User: The target is a cupin domain-containing protein from Telmatobacter bradus, possibly a single domain of it: MDYTFLANLQQEFTLPEKGILSHILHKDDNVNVTLIGFAAGEELSAHSAPTPAILYFLEGAAEVQLGNDKVSALAGSFIHMPAMLPHGISAKSPVRMLLVQIKTGGH

The starting design is a 63-residue minibinder: DNPEGLYEIEVPEELSNQFMEKMIDAGASVYQVTPTPEGTVAFYTDDIEAAEEILEALLEEAQ

This is the structural model for those sequences.
């Protein structure tokens, strides 16, 4: 039976100078855990997903769209999104963010 | 030329943001992104099956 241990997520990759990178940290039938890095100014357009998700910001500053609302996220910010909530992310600085996608139920 | 034996897939620049969003949603890693001189963006991944499926779907929607 396998587990995943990463001693320091800040050391998993160097944040990019351009674009967005994603490193899957753990993936099984129930959950995906991904570490995402944004260069300053990069965006992921607003979209909906069929599964709930958690965002946790490790470093940087971002503006996050949540439905019709916008929030400012910083290191330590936590967001839980229910399934189907429209969301988008705009990096105002280089950003490191953890994404947890909850896949239980298969629906 | 790709780091650590990753697969390269070139995506038209106009589809590159949608491609990245779909890769993230699918739980497929993107370890490097490099613009090309030909107006495409090269993505480097260890999940070529997901990347090819996503690109094919985006190209079909663009028709």
């Amino acid at each position: 039976m396998d587990y995943t241990f990463l001693a320091n997520l800040q050391q998993e990759f160097t944040l990019p100078e351009k674009g967005i990178l994603s490193h899957i940290l753990h993936k099984d039938d129930n959950v995906n855990v991904t570490l995402i890095g944004f260069a300053a100014g990069e965006e992921l357009s607003a979209h909906s997903a069929p599964t709930p998700a958690i965002l946790y910001f490790l470093e940087g500053a971002a503006e996050v769209q949540l439905g019709n609302d916008k929030v400012s996220a910083l290191a330590g910010s936590f967001i839980h999104m229910p399934a189907m909530l429209p969301h988008g992310i705009s990096a105002k600085s280089p950003v490191r963010m953890l994404l947890v996608q909850i896949k239980t139920g298969g629906h | 030329d790709n780091p650590e034996g990753l697969y390269e897939i070139e995506v038209p620049e106009e589809l590159s943001n949608q491609f990245m969003e779909k890769m993230i949603d699918a739980g497929a890693s993107v370890y490097q992104v490099t613009p090309t001189p030909e107006g495409t963006v090269a993505f480097y991944t260890d999940d070529i099956e997901a990347a090819e499926e996503i690109l094919e779907a985006l190209l079909e929607e663009a028709q």

Where do they meet?

Expert: The site includes the target's strand residues I20 to I24, with I36, L44, Q101 and the loop from S45 to P50 nearby. The binder's first helix lays M20 against target I20, L21 and S22, and its own I24 against target I36 and L44. A loop then leads into the binder's second strand, where V30 pairs backbone to backbone with target S22. All structures and outcomes here come from a prediction model, so real binding may differ.

User: What does S29R do to the binder?

Expert: The mutant is predicted to bind far worse. S29, in the loop before the second strand, hydrogen-bonds to the backbone of target I24. With arginine, the model cannot place the binder reliably. A long, charged side chain probably cannot replace a short hydroxyl so close to the target's backbone.

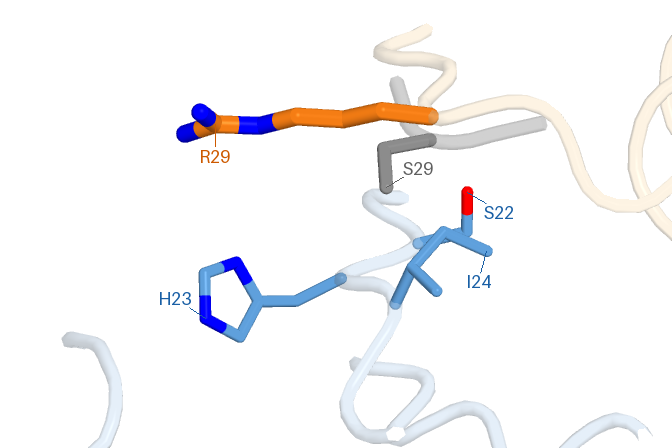
S29R beside target S22, H23 and I24, with the old side chain gray, the new one orange and target residues blue. In every panel, a dashed line is a polar contact in that particular model; a bond that most other predictions lack is treated as absent in the text.

User: And Q32V, in the second strand?

Expert: It scores far below the starting design, which remains the running best. Q32 only grazes target L21, and the valine mutant has no dependable pose. Valine usually suits strands, and so light a contact does not explain the loss.

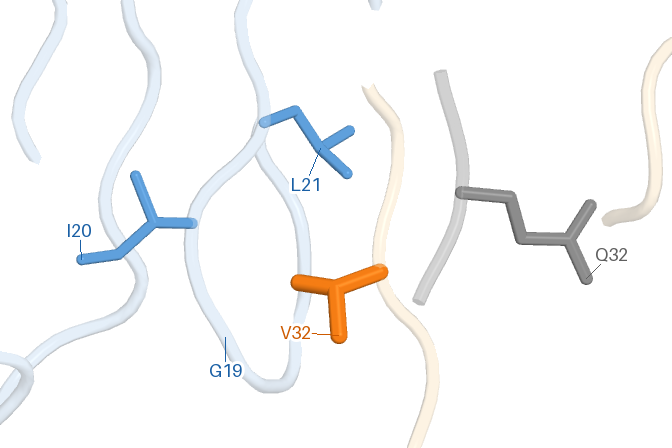
Q32V with target G19, I20 and L21.

User: What about its neighbor, Y31R?

Expert: The modelled interface deteriorates. Y31 rests against target H23, whereas arginine lies against target L21. Binder Q32 gains a backbone pairing with target I20, but binder D25 loses its hydrogen bond to target H47. An aromatic ring may suit this surface better than a flexible, charged chain.

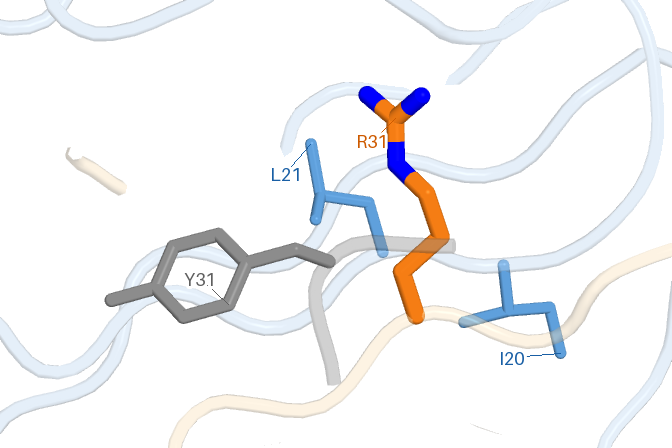
Y31R near target I20 and L21.

User: How do A26N and G27E fare together?

Expert: Predicted binding is far worse, and no trustworthy pose emerges. These residues end the first helix and start the loop, and both originally hydrogen-bond to target K27 through their backbones. Glutamate might seem a natural partner for that lysine, but the turn may need glycine's flexibility. Either change could be responsible.

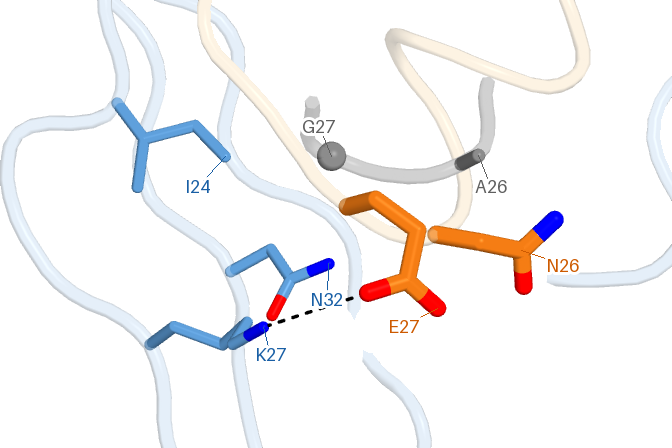
A26N and G27E with target I24, K27 and N32.

User: What happens with D25Q and A28V?

Expert: This mutant scores above the starting design and becomes the running best. D25, late in the helix, hydrogen-bonds to target H47 and, through its backbone, to target Q101. Glutamine instead brushes target N32, Q101 and the stretch from H47 to P50. In the loop, V28 loses the backbone bond that A28 makes to target S22.

Elsewhere, binder E21 trades its contacts with target L44 and S45 for a hydrogen bond to target H47. Binder Y31 now lies against target P16 and bonds to the backbone of target K18. The gain may come from this resettling, and neither change can be credited alone.

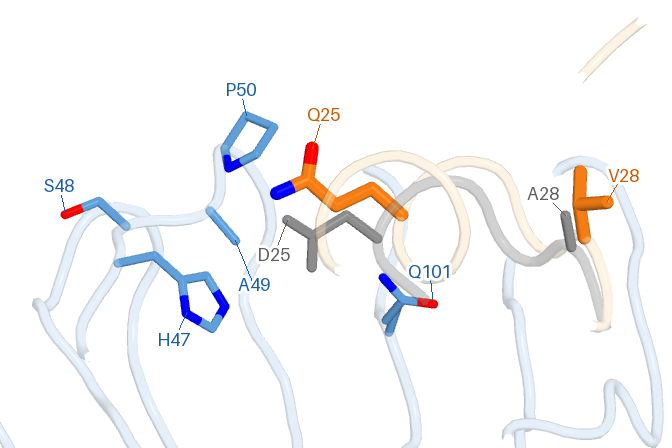
D25Q and A28V, with target H47, S48, A49, P50 and Q101.

User: With those carried forward, what about I24Y and V30S?

Expert: The pair is predicted to bind far worse, with no reliable placement. Binder I24 sits lightly against a mostly hydrophobic patch that includes target I36, L44 and L99, where tyrosine may be too bulky. Binder V30 pairs with target S22, and serine favors strands less than valine does. The two effects cannot be separated.

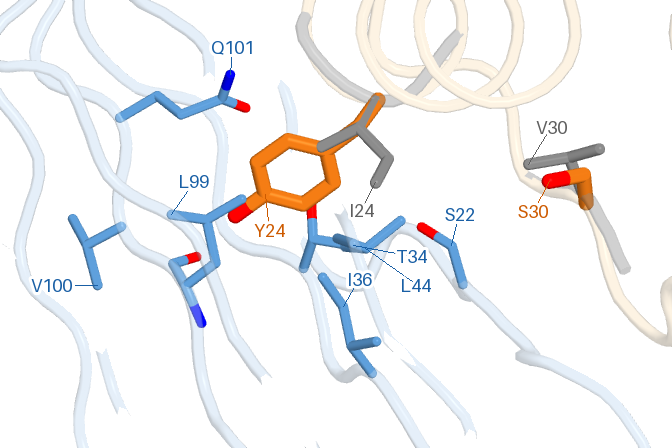
I24Y and V30S, with target S22, T34, I36, L44, L99, V100 and Q101.

User: And Q25S with G27H?

Expert: The modelled interface deteriorates sharply, leaving the pose uncertain. Serine is too short to reach as Q25 does along the target's H47 loop. Histidine adds a ring where G27 passes close to target I24, K27 and N32. This again suggests that the turn favors glycine, though G27 is not changed alone.

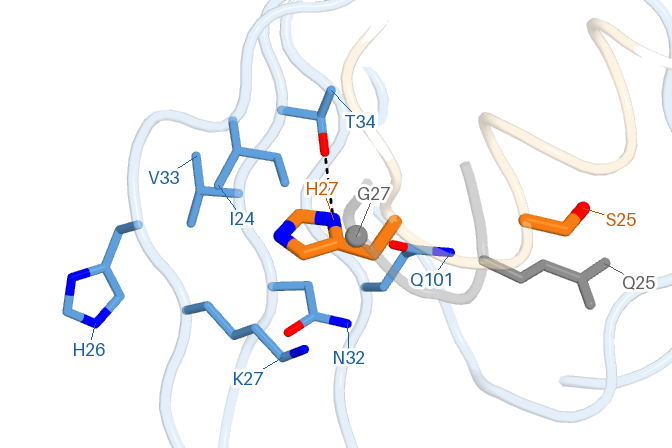
Q25S and G27H, with target I24, H26, K27, N32, V33, T34 and Q101.

User: How does S29R do on the current running best?

Expert: It scores far below it. S29 still bonds to the backbone of target I24 in this background, and arginine again leaves the model without a settled pose. D25Q and A28V do not make the change tolerable.

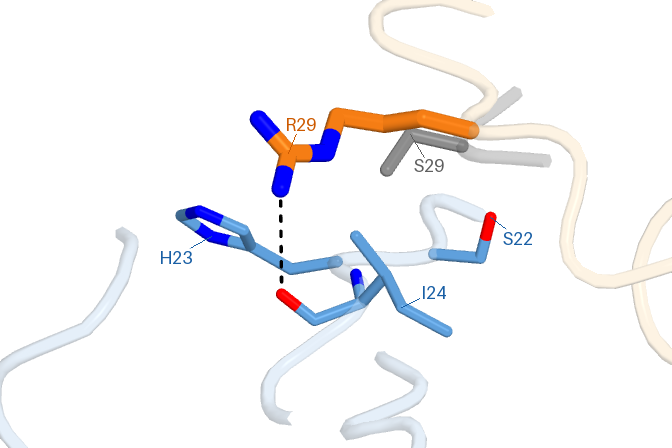
S29R next to target S22, H23 and I24.

User: What about N17T, E21K and A26W, all in the first helix?

Expert: The mutant is predicted to bind far worse, and its pose shifts. T17 loses the light touch of N17 on target S45, and W26 loses the backbone bond to target K27. K21 leaves target H47 for target I20 and L44, forming a salt bridge with target E42. Binder Y31 also loses its hold on target P16 and K18. The new salt bridge apparently cannot offset the rest.

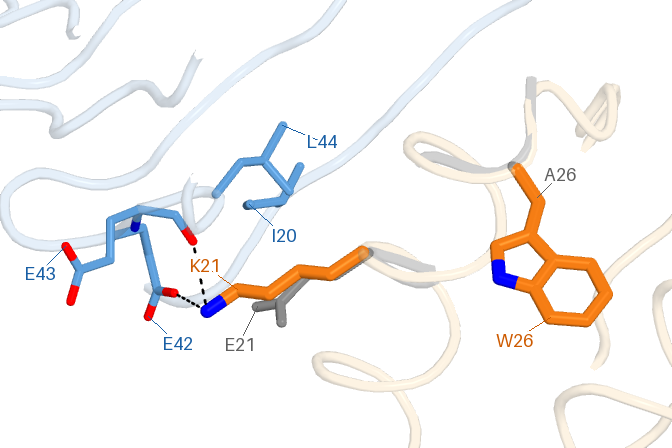
E21K and A26W from this mutant, with target I20, E42, E43 and L44.

User: And Q32K with A42L?

Expert: It scores about level with the running best, so neither change is kept. Q32 pairs with the backbone of target I20, while K32 only skims target L21. Position 42, in the third strand, makes no lasting target contact with either residue. Binder E21 swaps its bond to target H47 for one to the backbone of target S45, and such gains and losses seem to cancel.

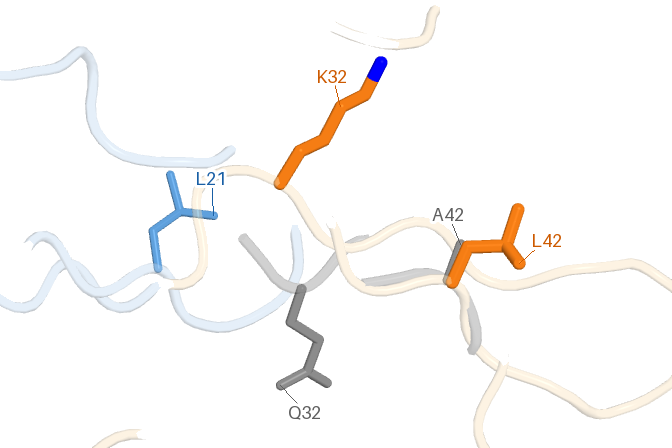
Q32K and A42L, with target L21.

User: What do P3Y, N17D and E21Q do?

Expert: The modelled interface improves, and all three join the running best. D17 hydrogen-bonds to target S45, which N17 merely brushes, and a carboxylate is a good acceptor for a serine hydroxyl. Q21 still leans on target H47, but its hydrogen bond moves from that histidine to the backbone of target S45. Position 3, in a loop, has no persistent contact before or after. A firmer grip around S45 is a plausible cause, though no change is isolated.

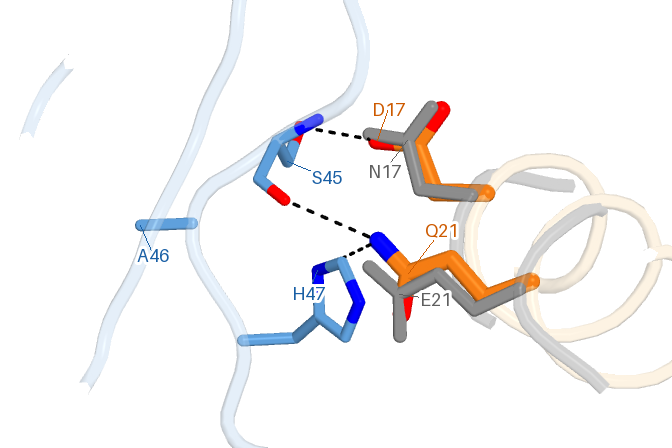
N17D and E21Q from this mutant, with target S45, A46 and H47.

User: What about S29R combined with V30A?

Expert: Predicted binding is worse, though this time a pose holds. S29 hydrogen-bonds to target H23 and the backbone of target I24, while arginine only grazes target S22 to I24. A30 keeps the pairing with target S22, which needs only backbone atoms. The lost serine bonds are the likelier cost, given how S29R behaves alone.

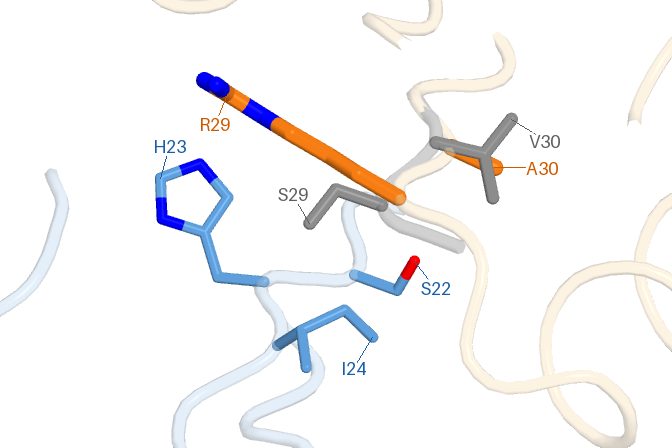
S29R and V30A with target S22, H23 and I24.

User: And Y7A, K22R and Q32K?

Expert: This mutant scores above the running best and replaces it. Neither position 7, in the first strand, nor position 22, in the helix, has a lasting target contact before or after. K32 keeps the backbone pairing of Q32 with target I20, and binder I24 loses its contact with target I36. The contacts do not explain the gain.

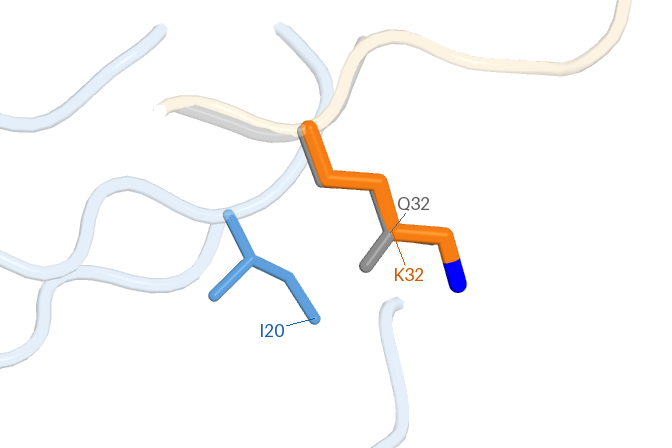
Q32K from this mutant, with target I20.

User: How about S29T with A42L?

Expert: The modelled interface deteriorates. Threonine keeps the bond to the backbone of target I24, but rests against target H23 without serine's hydrogen bond to it. L42 remains out of contact. Binder M20 gains packing, while binder I24 loses target L44 and binder Y31 loses target P16 and K18. Since A42L appears in an earlier neutral mutant, threonine's extra methyl is the stronger suspect, though that is an inference.

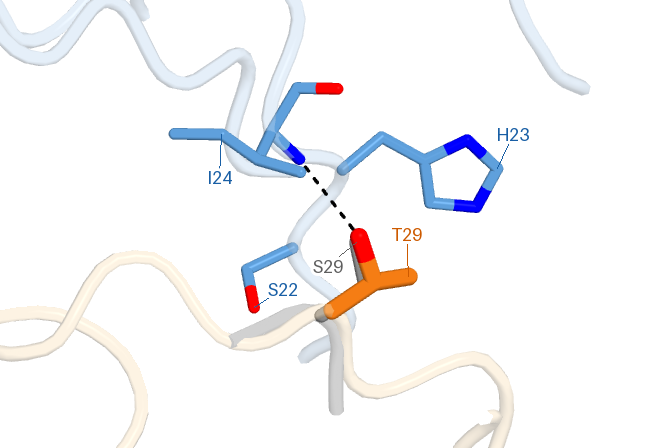
S29T from this mutant, with target S22, H23 and I24.

User: What does G5L do?

Expert: Predicted binding is essentially unchanged, and the running best keeps its glycine. This loop position makes no sustained contact with the target as either residue, which fits the result.

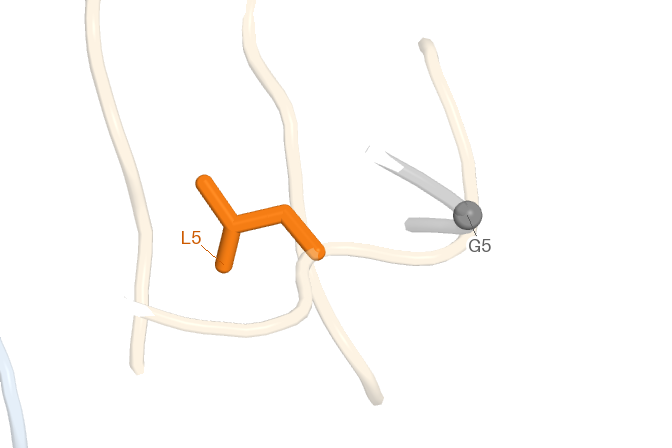
G5L, with no target residue close enough to be drawn.

User: And T34G?

Expert: It is predicted to bind better and becomes the running best. T34, in the second strand, lightly touches target K18, G19 and E42, while glycine has no lasting contact. Removing the side chain may relieve crowding or let the strand settle against the target, but the contacts alone do not show why it helps.

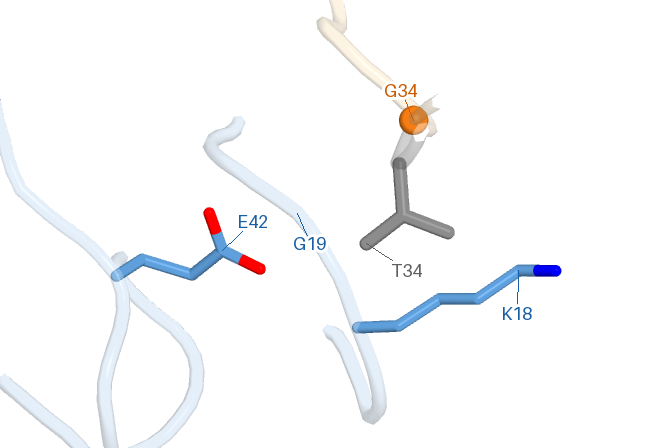
T34G with target K18, G19 and E42.

User: Which design is best overall?

Expert: The one carrying P3Y, Y7A, N17D, E21Q, K22R, D25Q, A28V, Q32K and T34G. It scores far above the starting design, and its predicted interface is confident. Its sequence is: DNYEGLAEIEVPEELSDQFMQRMIQAGVSVYKVGPTPEGTVAFYTDDIEAAEEILEALLEEAQ

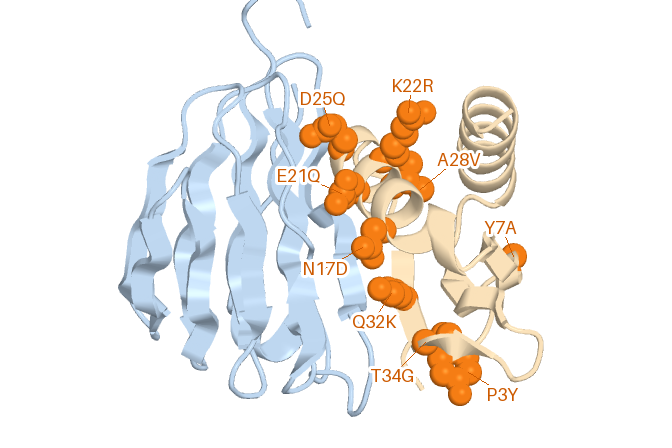
The whole final complex, with the target pale blue, the binder pale orange and the side chains that differ from the start as orange spheres.

User: So what does this target want from a binder?

Expert: The predictions favor a strand paired with the target's own, through the backbones of binder V30 and K32 to target S22 and I20. Between them, an aromatic Y31 covers target P16 and G19 to L21 and bonds to the backbone of target K18. Binder V33 rests against that lysine, with glycine preferred to threonine at 34. Binder N2 adds contacts with target T14 and L21.

On the helix, the favored design has hydrophobic M20 and I24 against target I20 and L44, and polar D17 and Q21 bonding to target S45, with Q21 also against target H47. In the turn, binder A26 bonds to target K27 through its backbone, and a small serine at 29 reaches the backbone of target I24.

The predictions argue against arginine at binder position 29 or 31, and valine at 32. On the weaker evidence of combined changes, they also disfavor threonine at 29, lysine at 21, tyrosine at 24 and larger residues at 26 and 27.